# Mutating a minibinder against a Myxococcales leucine-rich repeat protein

The starting design is a 65-residue minibinder that lays a strand and two helices against a leucine-rich repeat domain-containing protein from a Myxococcales bacterium.

Target: MSLQPDDPGCREALVQAVGHQAPFAAADLAALDALTVVHARDLAALEACTGLRRLTVLASDVPSFDFCEELTKLTHLQVLASRVASFNGIAFCTALEHIDLLFTSISEAGDLMGVSTFARGMLVGNPWTEPRSERASR

Starting binder: MYLHYFEDGELHVIELTDEQAEYLRAVASNVENFLSIDGLDPELGVRPSEDAFEFARSIIERAKQ

Predicted starting complex, target first:
């Protein structure tokens, strides 16, 4: 089966990781261990990257991390300078060991509550408070 | 600017110095505007992002000493 990602950011990242232009074989995407995506608008194509252990998302503006439901081997997630409308999908990544969110749109510490019980993480430059009302408003 | 980190189910907070905050903001801005970043090589990936993650991690490690 061949895959043609619609999102230019995802397509370019996969070209660099696989070593040739789209279309991509599903097996080649599933074999990827690490991926860095830049200027993406939709990460849905990454659901085919089922073997991915490390994902870095830079300078992107994406609606969700729902694709993470398929990434059961993901151990490291790093997001920098990116807008993510929904982080809900990361709750399914029970193999996560590290999650770093720098200058993102995360506005509720609750989005990380499940992950924070078993992973490590660092967060800076985000618009939330923890606890919501007390110390910092940024 | 505050750096939050969690480990062993606990949330920790470090207040950054102005210098530390300025560095992180500058890296984030450079990443957003990659046309001005020499280290954003399509063949090699993005080097400034790794510097930002390492910088933040080093602050955490120093605070633990």
């Amino acid at each position: 089966m061949s895959l043609q990602p619609d999102d230019p950011g995802c397509r370019e990242a996969l070209v660099q990781a696989v070593g040739h232009q789209a279309p991509f074989a599903a097996a080649d995407l599933a074999a990827l261990d690490a991926l860095t995506v830049v200027h993406a608008r939709d990460l849905a194509a990454l659901e085919a990257c089922t073997g991915l252990r490390r994902l870095t998302v830079l300078a992107s503006d994406v609606p969700s991390f729902d694709f993470c439901e398929e990434l059961t081997k993901l151990t490291h997630l790093q997001v920098l300078a990116s807008r993510v409308a929904s982080f809900n999908g990361i709750a399914f990544c029970t193999a996560l060991e590290h999650i770093d969110l720098l200058f993102t749109s995360i506005s509720e510490a609750g989005d990380l509550m499940g992950v924070s019980t078993f992973a490590r993480g660092m967060l800076v430059g985000n618009p939330w408070t923890e606890p919501r009302s007390e110390r910092a408003s940024r | 600017m505050y750096l939050h980190y969690f480990e062993d189910g606990e949330l920790h907070v470090i207040e950054l110095t102005d210098e530390q905050a300025e560095y992180l903001r500058a890296v984030a801005s450079n990443v957003e505007n990659f046309l001005s970043i020499d280290g954003l090589d399509p063949e090699l990936g993005v080097r400034p992002s790794e510097d930002a993650f390492e910088f933040a991690r080093s602050i955490i490690e120093r605070a633990k000493q």

The binder's first strand pairs with the target's, hydrogen bonding from the backbone of His4 and Phe6 to target Leu123 and Gly121. Its first helix covers target Phe103, Leu80 and Ala81, while its second runs from target Leu58 across Asp100 to Met122.

All structures and outcomes here come from computation, with no affinity measured. Each variant is compared with its parent, the best design up to that point.

## Tyr2→Arg + Pro48→Leu

Binder Tyr2 only grazes target Leu123 and Val124, and Pro48, in the second helix, has no stable contact. The variant is a better predicted binder and becomes the parent. Arg2 now also brushes target Glu130, Leu48 stays clear, and binder Leu35 gains target Leu58 as Val31 loses Ala81. A favorable charge or a steadier helix without proline could each contribute.

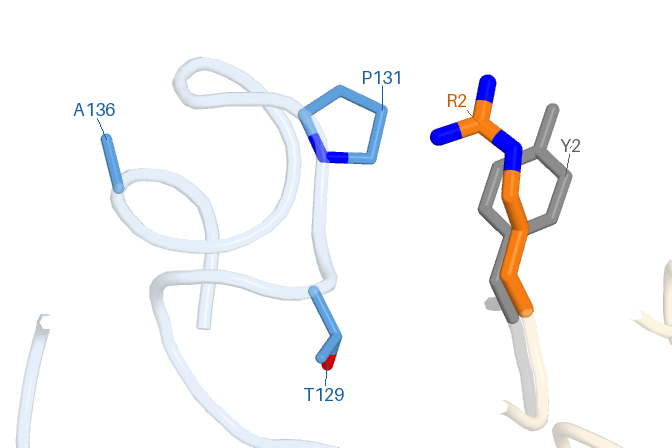
Tyr2→Arg near target Thr129, Pro131 and Ala136, with the old side chain gray, the new one orange and target residues blue. The close-ups each come from a single predicted structure, whose polar contacts are dashed; the text counts only contacts that most of the models share.

## Leu3→His + Ser36→Gln

Leu3, on the binder's strand, rests on target Val124, while Ser36 in the first helix skims target His39. Predicted binding is much weaker. His3 keeps Val124 and hydrogen bonds to the backbone of target Gly125, and Gln36 remains peripheral. However, binder Met1 and Tyr5 lose their contacts, so a polar residue may unsettle this hydrophobic edge.

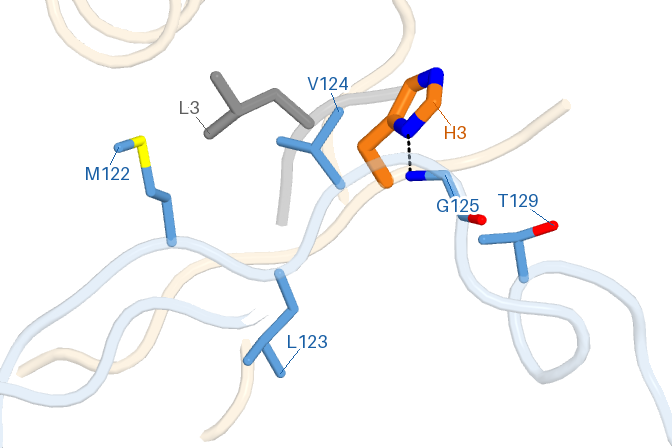
Leu3→His beside target Val124 and Gly125.

## Leu24→Tyr + Ala52→Ile

In the binder's helices, Leu24 lies against target Phe103 and Val124, and Ala52 just reaches Leu80 and Leu102. The pair is expected to hurt badly. Tyr24 keeps both partners and Ile52 meets Leu80, but binder Met1 and Arg25 lose Phe103, and Glu32 loses target Ala81. The added bulk probably displaces neighbors.

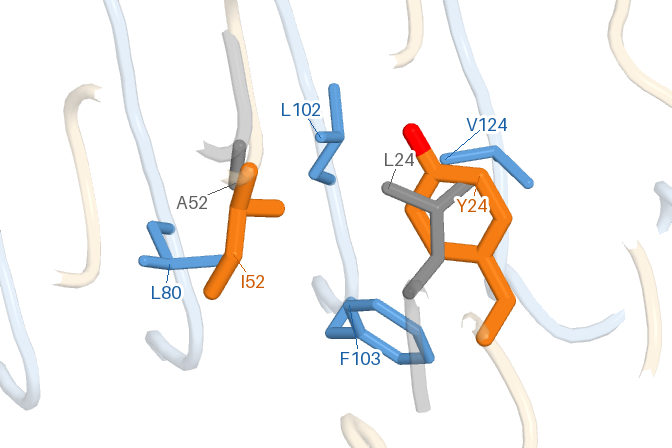
Leu24→Tyr + Ala52→Ile with target Leu80, Leu102, Phe103 and Val124.

## Ala28→Val + Ser49→Glu

Binder Ala28, in the first helix, touches target Phe103, and Ser49, in the second, touches Leu58. The change is computed to be strongly unfavorable. Val28 retains Phe103, Glu49 extends to target Leu80, and binder Phe53 loses target Val79. A carboxylate between leucines is a plausible cost, though neither mutation is isolated.

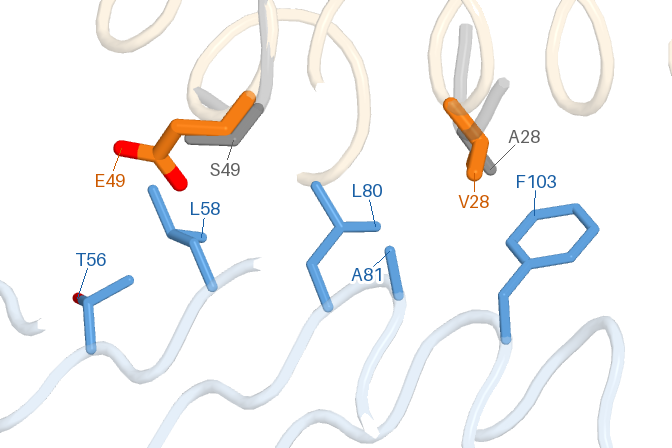
Ala28→Val + Ser49→Glu near target Leu58, Leu80 and Phe103.

## Phe6→Leu + Ser49→Tyr

Phe6 on the binder's strand nestles among target Ile99, Ser116, Ala119, Arg120 and Gly121; Ser49 sits by Leu58. This is a far poorer predicted binder. Leu6 preserves the backbone bond and touches target Leu123, but gives up Ile99 and Ala119. Tyr49 reaches target Leu80, and binder Phe53 again loses Val79. An underfilled pocket and crowding at position 49 may both matter.

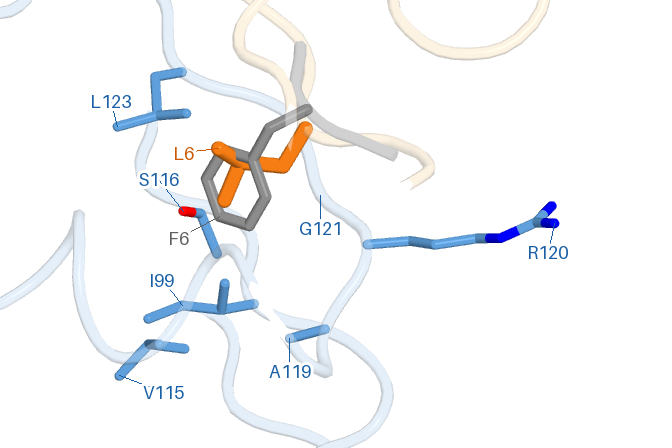
Phe6→Leu among target Ile99, Ser116, Ala119, Arg120 and Leu123.

## Phe53→Tyr + Arg57→Val

From the binder's second helix, Phe53 spans target Gln78, Val79, Leu80, Asp100, Leu102 and Met122, while Arg57 forms a salt bridge with Asp100 and leans on Met122. Predicted binding falls sharply. Tyr53 retains only Asp100 and Met122, and Val57 only Met122. The lost salt bridge and the poorer ring fit are both likely costs.

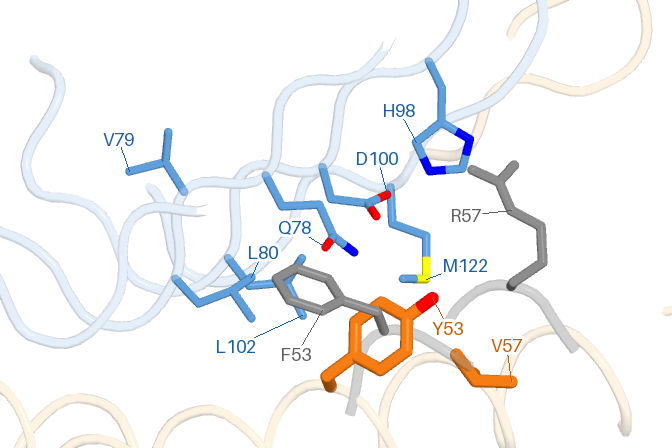
Phe53→Tyr + Arg57→Val over target Leu80, Asp100, Leu102 and Met122.

## Leu3→Gln + Ser36→Thr

Binder Leu3 contacts target Val124, and Ser36 lies at the fringe of target His39. These mutations are expected to hurt considerably. The pose shifts, and Thr36 has no stable partner. Like histidine, Gln3 bonds to the backbone of target Gly125 while binder Met1 and Tyr5 disengage. The repeated pattern suggests that this hydrogen bond is a poor trade for leucine.

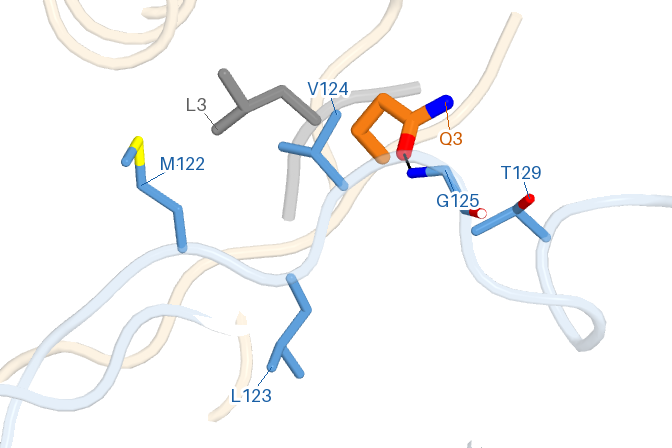
Leu3→Gln beside target Val124 and Gly125.

## Leu16→Ile + Ile60→Thr

Binder Leu16, in a loop, grazes target Val124, and Ile60 in the second helix covers Met122. Predicted binding is weaker. Both replacements keep those contacts, but binder Phe53 loses Met122. Smaller, polar threonine may be a less suitable cover for the methionine.

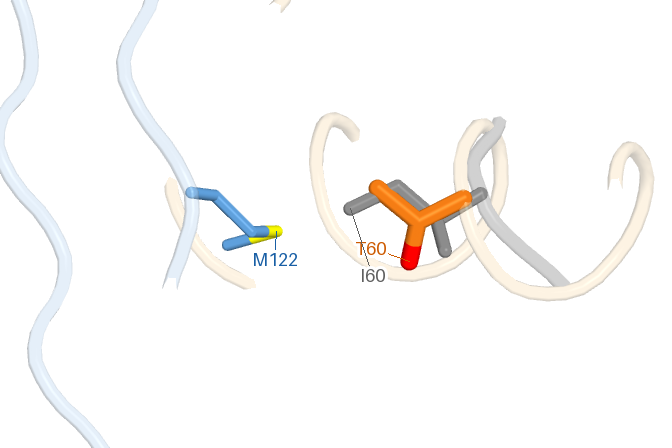
Ile60→Thr against target Met122.

## His4→Leu + Phe53→Thr

Binder His4 bonds to the backbone of target Leu123 and touches Thr129, while Phe53 covers the patch around Leu80 and Leu102. The result is a poorer predicted binder. Leu4 preserves the histidine's contacts, and binder Arg2 gains a bond to the Thr129 backbone. Thr53 reaches only target Met122, which binder Arg57 loses. The missing ring seems the likelier cause.

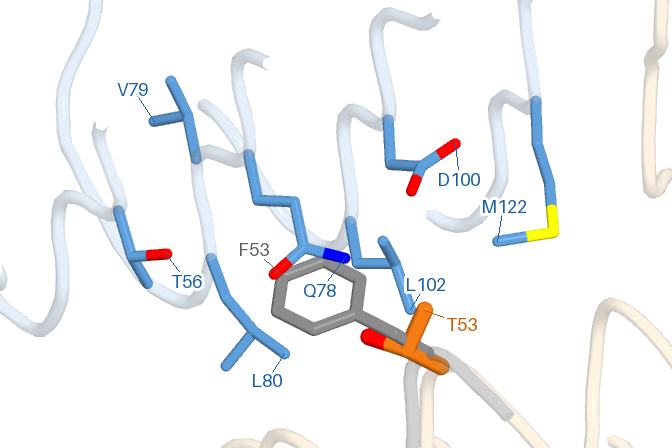
Phe53→Thr facing target Gln78, Leu80, Leu102 and Met122.

## Met1→Asn + Phe53→His

The binder's terminal Met1 lies on target Phe103 and Val124, and Phe53 sits over Leu80 and its neighbors. The combination is computed to be highly unfavorable. Asn1 makes no lasting contact, and His53 lets go of target Val79 and Leu80. Both mutations make hydrophobic side chains polar, presumably leaving nonpolar surface less well buried.

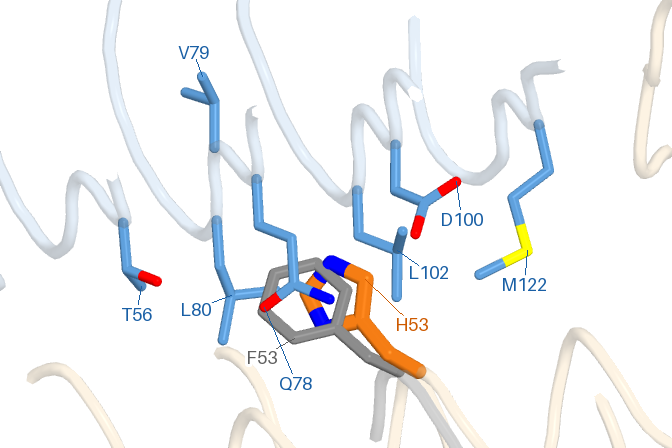
Phe53→His near target Val79, Leu80, Asp100 and Leu102.

## Ser49→Pro + Phe53→Tyr

A helical turn apart, binder Ser49 meets target Leu58 and Phe53 stretches from Gln78 to Met122. Predicted binding is far weaker. Pro49 keeps Leu58, while Tyr53 loses target Val79 and Met122. Proline may strain the helix, and tyrosine's poor showing even with Arg57 intact hints that its hydroxyl is hard to accommodate.

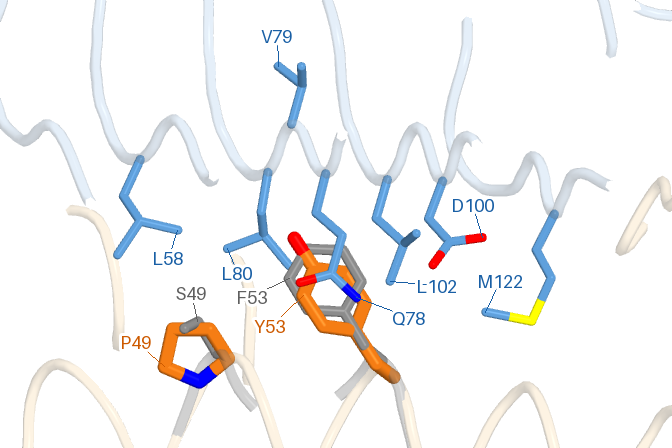
Ser49→Pro + Phe53→Tyr with target Leu58, Val79, Leu80 and Met122.

## Leu24→Tyr + Ile60→Arg

Binder Leu24 bridges target Phe103 and Val124, and Ile60 rests on Met122. This pairing is expected to hurt. The new side chains keep those partners, but binder Phe53 loses Met122. As in the earlier Tyr24 variant, binder Arg25 and Glu32 come away from the target, which suggests that the ring disturbs the seating of the first helix.

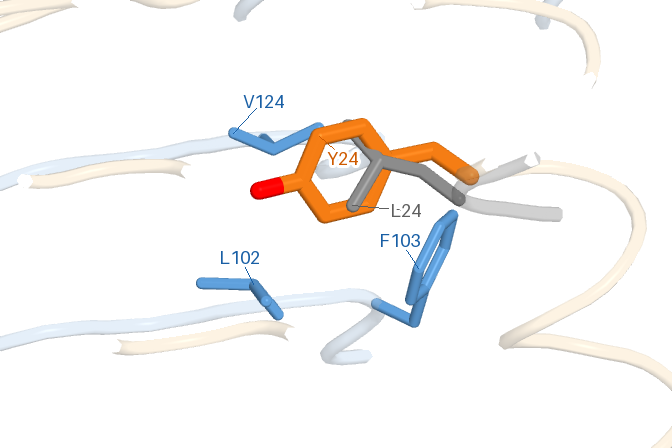
Leu24→Tyr beside target Leu102, Phe103 and Val124.

## Tyr5→Val + Arg25→Ala

Tyr5 on the binder's strand lies against target Met122, and Arg25 in its first helix against Phe103. The variant is a much poorer predicted binder. Val5 only skims target Gly121 and Met122, although Ala25 still touches Phe103. Shortening both side chains probably buries less of these hydrophobic residues.

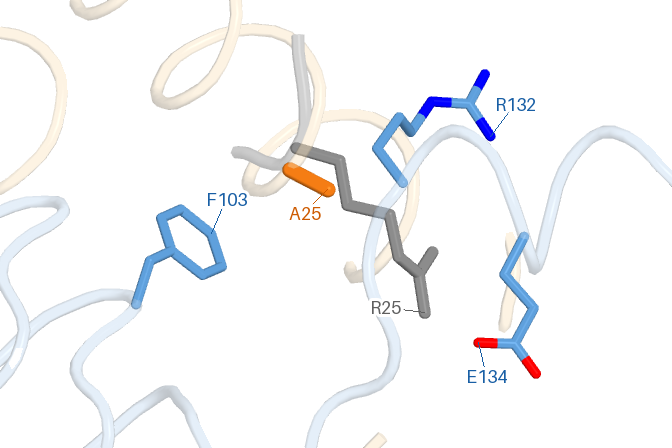
Arg25→Ala near target Phe103, Arg132 and Glu134.

## Asn33→Gln + Phe34→Glu

Neither of these residues in the binder's first helix makes lasting contact with the target. Predicted binding is essentially unchanged, and the parent is kept. Gln33 and Glu34 also stay clear, which probably explains the tolerance.

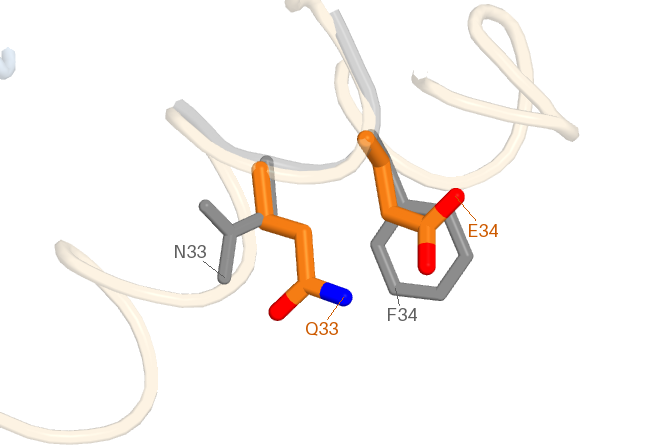
Asn33→Gln + Phe34→Glu, with no target residue close enough to draw.

## Leu24→His + Ala28→Met

Binder Leu24 and Ala28 both touch target Phe103, and Leu24 also meets Val124. The change is computed to be unfavorable. His24 keeps its partners and Met28 extends to target Thr104, but the pose shifts. Binder Met1 disengages, and Phe6 loses target Ile99 while gaining Phe118. A ring at 24 or a long side chain at 28 may push the binder off its seat.

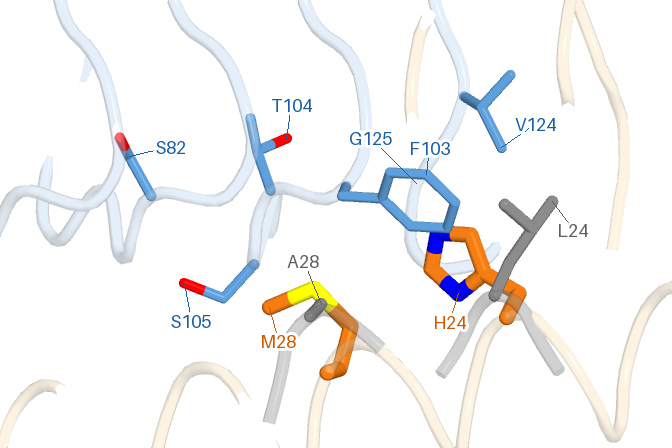
Leu24→His + Ala28→Met near target Phe103, Thr104 and Val124, with the old binder laid onto the new pose.

## Ala28→Val + Pro42→Ser

Binder Ala28 touches target Phe103, while Pro42, in the loop between the helices, has no stable contact. Predicted binding is stronger, and this variant becomes the parent. Val28 now reaches both Phe103 and target Leu80. Ser42 stays clear, but nearby Leu40 gains target Ala13, Gln16 and Thr36, while binder Leu35 loses a backbone bond to target His39.

Valine may fill a small gap, and removing proline may let the loop settle. Their shares cannot be separated, but the result points to Glu49 as the main problem in the earlier Val28 variant.

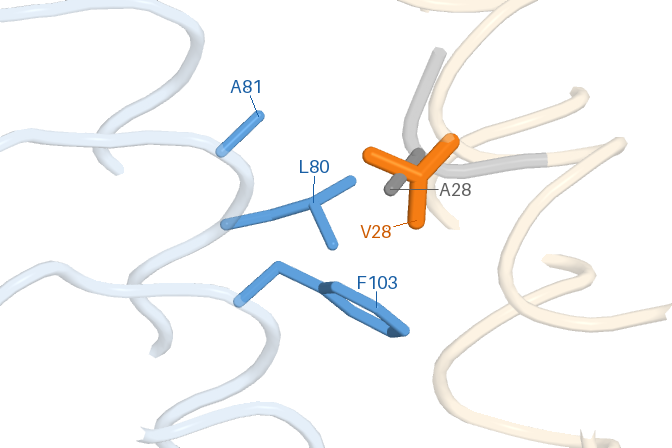
Ala28→Val with target Leu80, Ala81 and Phe103.

## Gly9→His + Gly39→Gln

Both glycines lie in binder loops, Gly9 brushing target Ser116 and Gly39 brushing target Val38 and His39. This is a far poorer predicted binder. It cannot be placed reliably on the target, so no contacts explain the result. Glycine permits backbone angles that other residues resist, and either loop may depend on that.

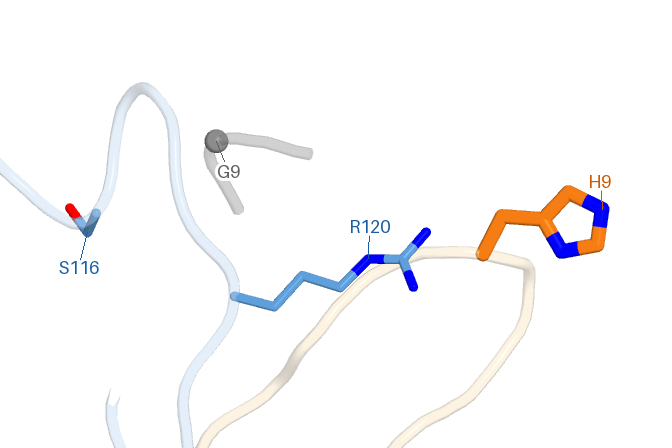
Gly9→His near target Ser116 and Arg120, with the variant laid onto the parent's pose.

## The final design

The best design carries Tyr2→Arg + Ala28→Val + Pro42→Ser + Pro48→Leu. It is a far better predicted binder than the start, with a confidently modelled interface that includes a hydrogen bond from binder Asp41 to target Gln16.

Final binder: MRLHYFEDGELHVIELTDEQAEYLRAVVSNVENFLSIDGLDSELGVRLSEDAFEFARSIIERAKQ

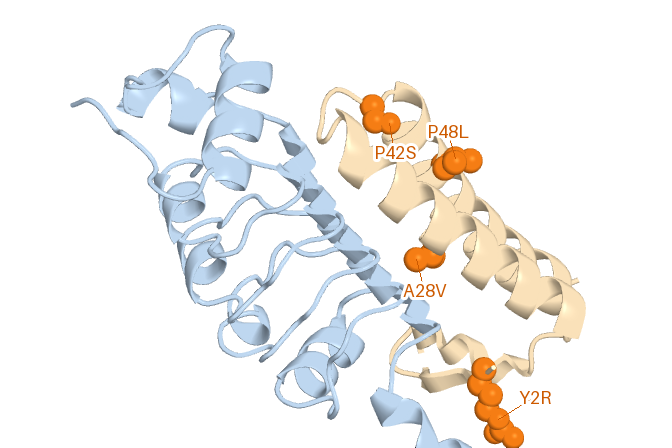
The final complex, with the target pale blue, the binder pale orange and side chains that differ from the start as orange spheres.

## What this target wants

Because the mutations came in pairs, preferences at single positions are inferences. The predictions favor a binder strand paired with target Gly121 and Leu123, with Phe6 filling the pocket by Ile99. Binder Met1, Leu3 and Leu24 supply flexible hydrophobic cover for target Val124 and Phe103, helped at Phe103 by the long Arg25 and compact Val28.

On the binder's second helix, they favor a small Ser49, Phe53 over target Leu80 and Leu102, and Arg57 paired with Asp100. Binder Tyr5 and Ile60 cover target Met122. At the margins, they favor the designs with Arg2, no proline at 42 or 48, and Leu40 settled against the target, while positions 33 and 34 appear tolerant.

The predictions discourage polar replacements at binder positions 1, 3, 53 and 60, rings at 24, bulk or proline at 49, shortening Tyr5 and Arg25 together, and replacing both Gly9 and Gly39. A new contact seldom seems to help when it displaces the hydrophobic packing already there.